The target is bacterial ribosome-binding factor A.

Target sequence: MPSKLRLTKIGDRFRQELSEMLVKQEIHDPRLFGVTITEVKVDRELAFASIYVSALEGNTRSKEILKGFESASSFIRKILSERIELRSFPRLRFFWDPTPERVDRIEKLFSQIQQQESDEKPTAESNKENKIDE

Starting antibody Fv, numbered sequentially along each chain: VH: EVKLEESGAELVRPGASVTLSCAASGYDFTDSILHWVKQPPVGGLEWIGTLWVDSGLAAYNQNFKGRATLTADKSSSTAYMELRSLTSEDSAVYYCTRLVINNEAGGSHTYLGYWGQGTSVTVSS VL: DIQMTQSPSSLSASLGGKVTITCQSSQDINKYLGWYQHKPGKGPRLLIHYASKLEPDIPSRFSGSGSGRDYSFSISNLEPEDTATYYCLQLKRLPYTFGAGTKLELK

Co-folded model of the target and the binder:
Amino acid sequence: MPSKLRLTKIGDRFRQELSEMLVKQEIHDPRLFGVTITEVKVDRELAFASIYVSALEGNTRSKEILKGFESASSFIRKILSERIELRSFPRLRFFWDPTPERVDRIEKLFSQIQQQESDEKPTAESNKENKIDE
Amino acid sequence: EVKLEESGAELVRPGASVTLSCAASGYDFTDSILHWVKQPPVGGLEWIGTLWVDSGLAAYNQNFKGRATLTADKSSSTAYMELRSLTSEDSAVYYCTRLVINNEAGGSHTYLGYWGQGTSVTVSS
Amino acid sequence: DIQMTQSPSSLSASLGGKVTITCQSSQDINKYLGWYQHKPGKGPRLLIHYASKLEPDIPSRFSGSGSGRDYSFSISNLEPEDTATYYCLQLKRLPYTFGAGTKLELK
Repeated sequence: MPSKLRLTKIGDRFRQELSEMLVKQEIHDPRLFGVTITEVKVDRELAFASIYVSALEGNTRSKEILKGFESASSFIRKILSERIELRSFPRLRFFWDPTPERVDRIEKLFSQIQQQESDEKPTAESNKENKIDE
Repeated sequence: EVKLEESGAELVRPGASVTLSCAASGYDFTDSILHWVKQPPVGGLEWIGTLWVDSGLAAYNQNFKGRATLTADKSSSTAYMELRSLTSEDSAVYYCTRLVINNEAGGSHTYLGYWGQGTSVTVSS
Repeated sequence: DIQMTQSPSSLSASLGGKVTITCQSSQDINKYLGWYQHKPGKGPRLLIHYASKLEPDIPSRFSGSGSGRDYSFSISNLEPEDTATYYCLQLKRLPYTFGAGTKLELK
């Protein structure tokens, strides 16, 4: 049975590898464009990995995003099992990252931008074009 | 067998609106990602927009934004495109097509695998 | 937006011959490209997806290849029913975009 620290490292490795798959578009599904992996929690028995996801435009696409991950779940698990060596490879479950945790991260980024403005020029953030919920 | 059956030919006046339908069968319509494509008499194919049927979310080509509206009726398994403020440049054949997402051995692939027969729209002035 | 440059715009070829059509994308599309046949009065017909994967029921005389930004499509042993307009389509990202098309006529 892995320790709590080891489970955290496994979860971080899942998050890293899955994030790379999304950036490289190794999963070709338009529902998954612009999605971020926020956290992966692996249970002590290595039976399940709980994967938390979000998107910059918030909850508007959450239903389609989760359907995209559900459709690709077996494919994703196959690829991850080839990249991460475990005695028993968990099944994947996908969850939408709740708004309170998202707000906390935005506040942290805002604080980092505020500190960066005292050291360097401010960076303008791009506006999203609102022609589609994607 | 997956089928997309489009509505019949339309003759409309400039400035009017038209609503085209695409009746789907042979698969779970609520899981559909549908696209609409324009074929003018001269020139090539142009993507109009995408509809995610279950959520009702849509994306539009900038050339049609504000004039096109994509909807669906889940109970009848029918998608609709309304095109407003018609001009002679809107005279074309319009297709609905279903996006197929394949996440099997060999990779993750997506393609427009199923197409309707097309609906001819003529805008007479 | 990803632009698709398709060449040539038209072809005339003999029965039993071979033709090649190319598409170049303005960005790397990672083989997310399909080839379609279009005949008057019918919907487009998918021939090849993922640059090179032949659809069921499509004869093996049709083929596709390429990667990155450069893709090609060939028809060998041309038959009369191959008279059509052919399009490439990128599905890397929205807006999805077609090549301008290649009109093939046989003599």

All structures and effects described here come from computer predictions of the binding interface, not from measurements.

## Round 1

What happens on changing VH aspartate 54 to glycine, alanine 58 to glutamine and threonine 110 to glutamate, plus VL tyrosine 96 to phenylalanine?

Binding is predicted to weaken sharply, and the starting design stays. No reliable complex emerges, so the cause is uncertain. Glycine cannot make VH Asp54's salt bridges to target Lys63 and Lys67, and glutamate may fit poorly where VH Thr110 hydrogen-bonds to target His28.

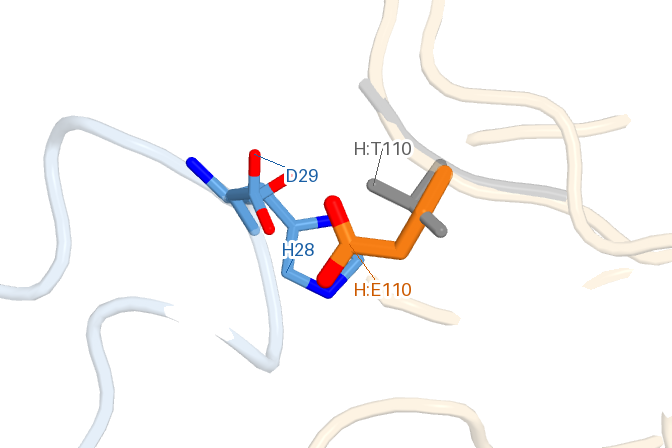
VH threonine 110 to glutamate, overlaid on the earlier pose near target His28 and Asp29, with the old side chain gray, the new one orange and target residues blue. Here and below, any dashes link polar atoms that lie close in one sampled model; the discussion ignores those that don't recur across predictions.

## Round 2

How about VL asparagine 30 to aspartate and tyrosine 96 to valine?

The pair is predicted to weaken binding and is dropped. The old residues only graze target Lys24 and Pro30, respectively, and the new ones make no lasting contact. The binder shifts, and VH Asp54 loses its salt bridge to target Lys67, so the harm may be indirect.

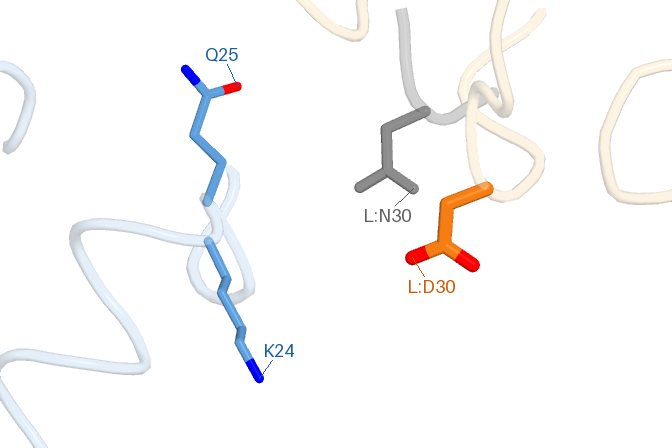
VL asparagine 30 to aspartate, beside target Lys24 and Gln25.

## Round 3

What comes of VH tryptophan 52 to threonine with aspartate 54 to leucine?

Predicted binding strengthens, making this the best design so far. In CDR-H2, VH Leu54 gives up the salt bridges but lies against target Lys63, Glu64 and Lys67, whose hydrocarbon stems plausibly suit leucine. VH Thr52 retains tryptophan's contact with target Glu64 but loses Arg31 and Ile132. The binder also repositions, and neither mutation can be credited alone.

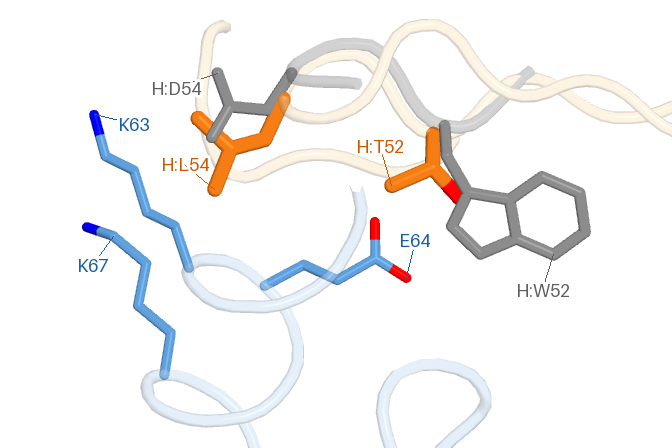
VH aspartate 54 to leucine and tryptophan 52 to threonine near target Lys63, Glu64 and Lys67, with the old binder overlaid on the new pose.

## Round 4

What does CDR-H3 make of VH asparagine 103 to valine and threonine 110 to alanine?

A large predicted weakening rules them out, and the binder's placement becomes uncertain. VH Asn103 had hydrogen-bonded to target Asp29 and Ser71, and VH Thr110 to target His28. Neither new side chain can hydrogen-bond, which may explain the loss.

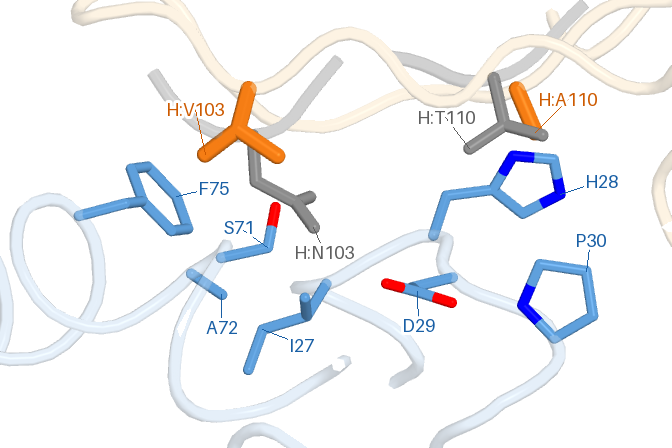
VH asparagine 103 to valine and threonine 110 to alanine, with target His28, Asp29 and Ser71.

## Round 5

What if VH alanine 59 goes to asparagine and isoleucine 101 to glutamine?

Binding is expected to weaken, so neither is kept. VH position 59 has no stable contact either way. VH Ile101 rests against target Asp29, Pro30 and Arg31, whereas glutamine retains only Asp29, suggesting that this loop prefers a nonpolar partner here.

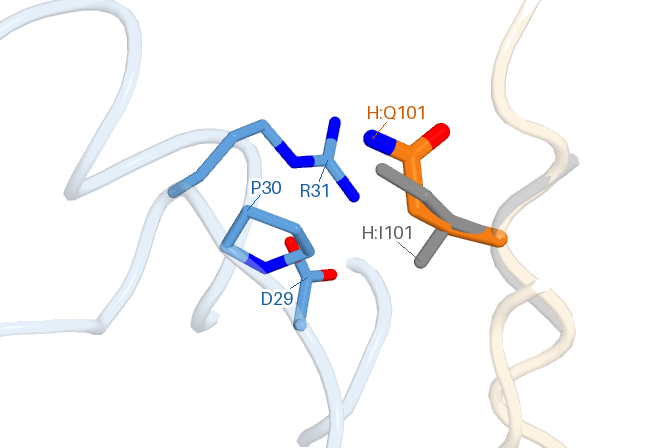
VH isoleucine 101 to glutamine, beside target Asp29, Pro30 and Arg31.

## Round 6

How do VH threonine 52 to phenylalanine and glutamate 104 to serine fare?

They are predicted to strengthen binding and join the best design so far. VH Thr52 reached only target Glu64, while phenylalanine also covers Pro30 and Arg31, both natural partners for an aromatic ring. VH position 104 just brushes target Phe75 before and after. The ring is the likelier contributor, although the pose moves too and VH Ile101 loses target Pro30 and Arg31.

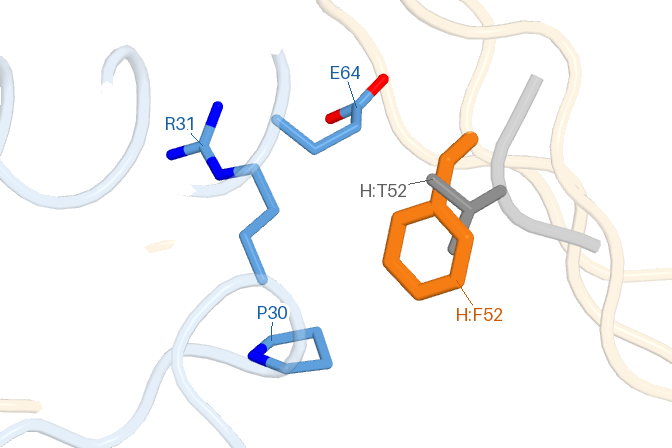
VH threonine 52 to phenylalanine, with target Pro30, Arg31 and Glu64.

## Round 7

What follows from VH phenylalanine 52 to isoleucine, serine 55 to histidine and serine 108 to arginine, with VL tyrosine 32 to histidine?

Predicted binding weakens greatly, with no dependable pose, and the set is discarded. All four positions had engaged the target, including hydrogen bonds from VH Ser55 to target Glu64 and VL Tyr32 to target Gln25. Arginine may crowd the space VH Ser108 occupied beside target Ile27, His28 and Phe75, but blame cannot be assigned.

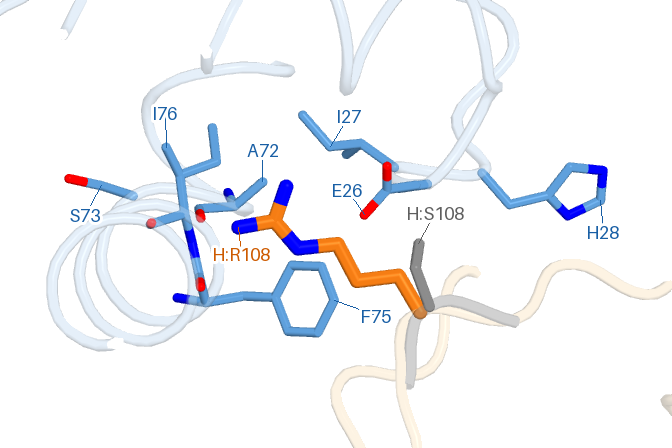
VH serine 108 to arginine, overlaid on the earlier pose near target Ile27, His28 and Phe75.

## Round 8

And VH serine 108 to glycine with VL tyrosine 96 to phenylalanine?

These are predicted to weaken binding severely and are set aside. VH Ser108 nestles against target Ile27, His28 and Phe75 and hydrogen-bonds to the His28 backbone, whereas glycine scarcely reaches His28. VL position 96 loses only a faint touch on target Pro30, so the emptied space at VH 108 seems the larger problem.

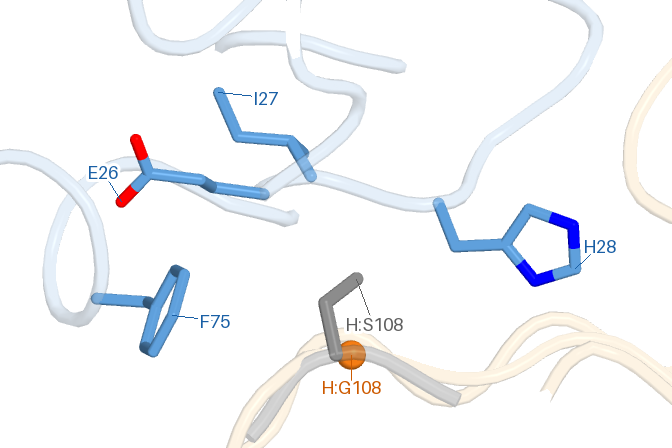
VH serine 108 to glycine, with target Ile27, His28 and Phe75.

## Round 9

What is the effect of VH histidine 109 to serine and VL tyrosine 32 to leucine?

Weaker binding is predicted, leaving the best design so far unchanged. VH position 109 stays marginal. VL Leu32 still contacts target His28 but lacks tyrosine's hydrogen bond to the target Gln25 backbone. VH Thr110 also loses hydrogen bonding to target His28, so loosened polar anchoring is a plausible cause.

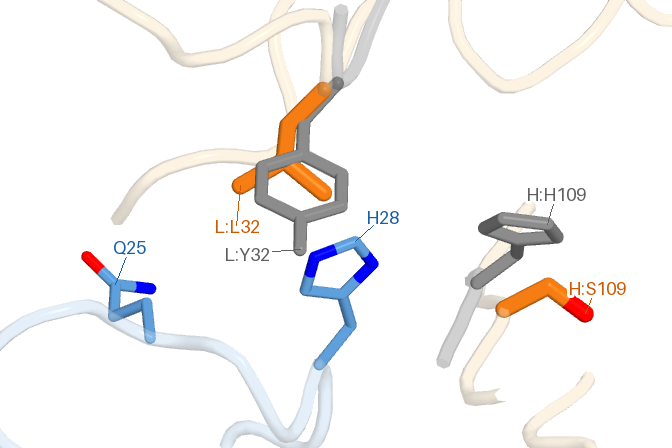
VL tyrosine 32 to leucine and VH histidine 109 to serine, near target Gln25 and His28.

## Round 10

Where do VH asparagine 102 to tyrosine, serine 108 to valine and tyrosine 111 to glycine lead, alongside VL leucine 94 to glutamine?

To stronger predicted binding, and all four enter the best design so far. VH Val108 keeps serine's contacts with target Ile27 and Phe75, adds Ala72, and hydrogen-bonds to His28 backbone to backbone. Valine appears well matched to this nonpolar patch. The other new residues make no persistent target contact, though indirect contributions remain possible.

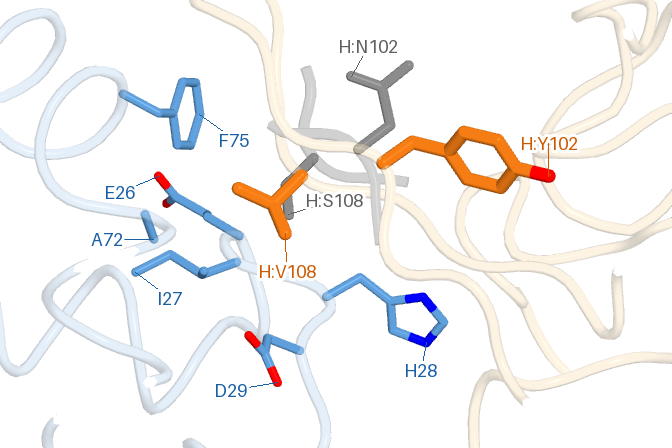
VH serine 108 to valine and asparagine 102 to tyrosine, with target Ile27, His28, Ala72 and Phe75.

## Round 11

What about VH serine 104 to aspartate, alanine 105 to proline and valine 108 to serine, plus VL leucine 91 to isoleucine?

The combination weakens predicted binding and is not retained. VH Ser108 keeps the backbone bond but loses target Ala72 and Phe75, supporting the case for valine. VH positions 104 and 105 remain peripheral, and VL Ile91 gains a contact with target His28 that evidently does not compensate.

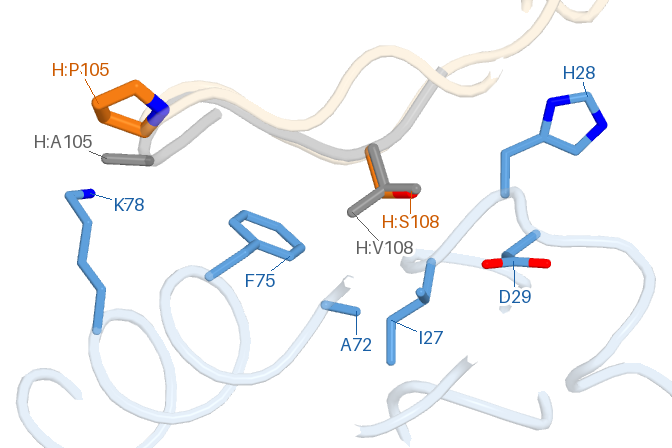
VH valine 108 to serine and alanine 105 to proline, near target Ile27, Ala72, Phe75 and Lys78.

## Round 12

How does the design respond to VH isoleucine 33 to aspartate, serine 104 to aspartate and threonine 110 to glutamate, with VL lysine 92 to glycine?

Binding is predicted to become far weaker, so all are rejected. Without a trustworthy pose, explanations are tentative. Acidic groups replace VH Ile33, which lay against target Pro30 and Arg31, and VH Thr110, which bonded to target His28. Both might be repelled by nearby target Asp29. Glycine also removes the VL Lys92 side chain beside target Gln25.

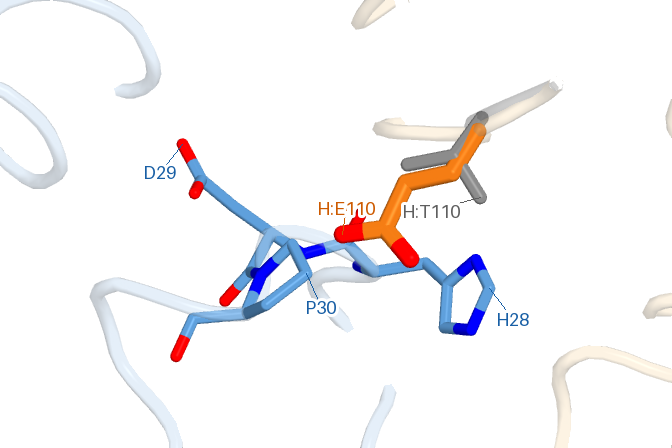
VH threonine 110 to glutamate, overlaid on the earlier pose near target His28, Asp29 and Pro30.

## Round 13

What do VH leucine 99 to lysine and valine 108 to threonine do?

They weaken predicted binding substantially and are left behind. Both new side chains hydrogen-bond to target His28, and VH Lys99 still meets target Pro30. However, the binder moves and VH Thr108 loses target Ile27, Ala72 and the backbone pairing with His28. The new bonds apparently cannot repay lost packing and the possible cost of burying a charge.

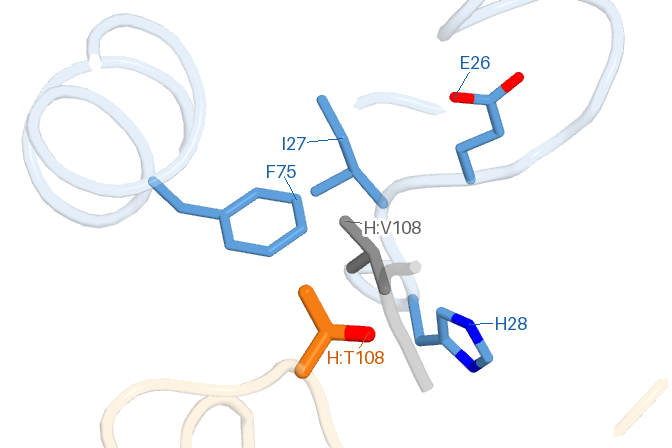
VH valine 108 to threonine near target Ile27, His28 and Phe75, with the old binder overlaid on the new pose.

## Round 14

What results from VH serine 55 to valine and serine 104 to arginine?

Much weaker binding is expected, and neither carries forward. VH Ser55 touched target Thr60 and hydrogen-bonded to Glu64, while valine, lacking a hydroxyl, contacts Arg61 instead. VH Arg104 only skims target Asn130. The pose shifts, and VH Ile33 and Phe52 both lose target Arg31, suggesting that the disturbance spreads.

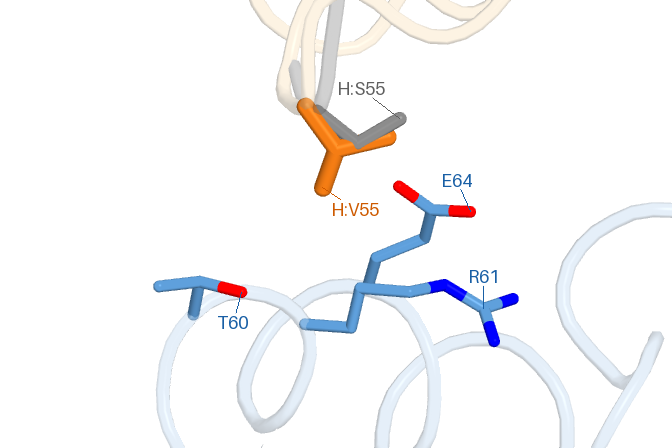
VH serine 55 to valine near target Thr60, Arg61 and Glu64, with the old binder overlaid on the new pose.

## Round 15

How do VH phenylalanine 52 to tyrosine and leucine 54 to proline turn out?

Predicted binding weakens drastically, with no convincing pose, and both are dropped. Proline could distort CDR-H2 and forfeit leucine's contacts with target Lys63, Glu64 and Lys67. Tyrosine's hydroxyl might fit poorly near target Pro30 and Arg31, but the two effects cannot be separated.

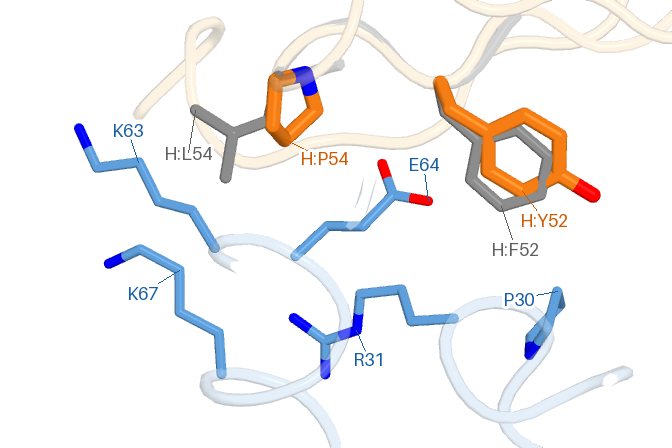
VH phenylalanine 52 to tyrosine and leucine 54 to proline, overlaid on the earlier pose near target Pro30, Arg31, Lys63, Glu64 and Lys67.

## Round 16

What happens with VH serine 55 to lysine and VL leucine 91 to tyrosine?

The pair is predicted to weaken binding heavily and is discarded, with the complex too uncertain to read. VH Ser55 had bonded to target Glu64, and the VL Leu91 backbone to target His28. Larger side chains may crowd both sites, and lysine would also sit near positively charged target Arg61 and Lys63.

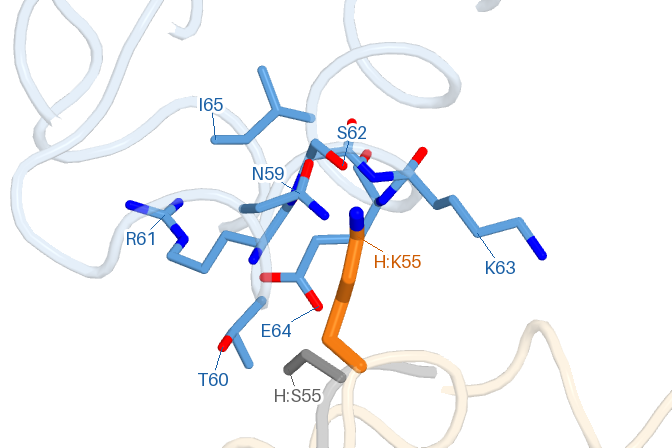
VH serine 55 to lysine, overlaid on the earlier pose near target Thr60, Arg61, Lys63 and Glu64.

## The resulting design

The best design overall comes from round 10 and builds on rounds 3 and 6. It has a confidently modelled interface and is predicted to bind far more strongly than the start.

Final sequences: VH: EVKLEESGAELVRPGASVTLSCAASGYDFTDSILHWVKQPPVGGLEWIGTLFVLSGLAAYNQNFKGRATLTADKSSSTAYMELRSLTSEDSAVYYCTRLVIYNSAGGVHTGLGYWGQGTSVTVSS VL: DIQMTQSPSSLSASLGGKVTITCQSSQDINKYLGWYQHKPGKGPRLLIHYASKLEPDIPSRFSGSGSGRDYSFSISNLEPEDTATYYCLQLKRQPYTFGAGTKLELK

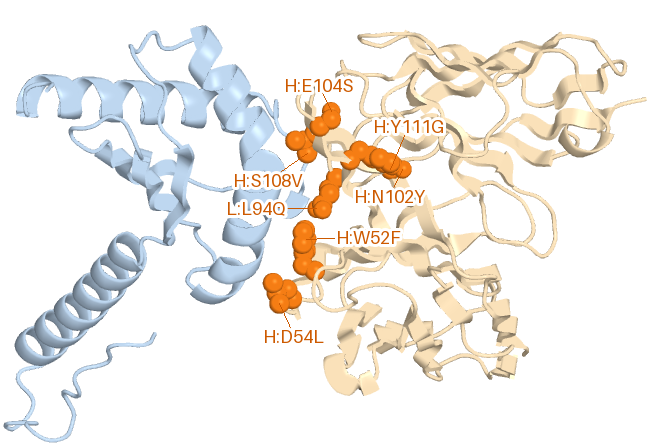
The whole final complex, with the target pale blue, the binder pale orange and side chains that differ from the start as orange spheres.

## What this target wants

The predictions favor nonpolar packing supported by well-placed hydrogen bonds. VH 108 suits a compact hydrophobic side chain, valine, against target Ile27, Ala72 and Phe75. The target's Asp29 to Arg31 stretch is covered by VH Ile33, Phe52, Leu99 and Ile101, while VH Leu54 and Leu57 lie along the helix spanning target Thr60 to Lys67.

The favored polar anchors are VH Thr110 and the VL Leu91 backbone at target His28, VL Tyr32 and the Lys92 backbone at target Gln25, VH Ser55 at target Glu64, VH Asn103 at target Ser71, and VH Asp31 at target Lys67.

The predictions argue against replacing VH Thr110 or Ser55, putting glycine, arginine or a hydroxyl group at VH 108, or making VH 33, 99 or 101 polar or charged. Because mutations always came in groups, these preferences remain inferences.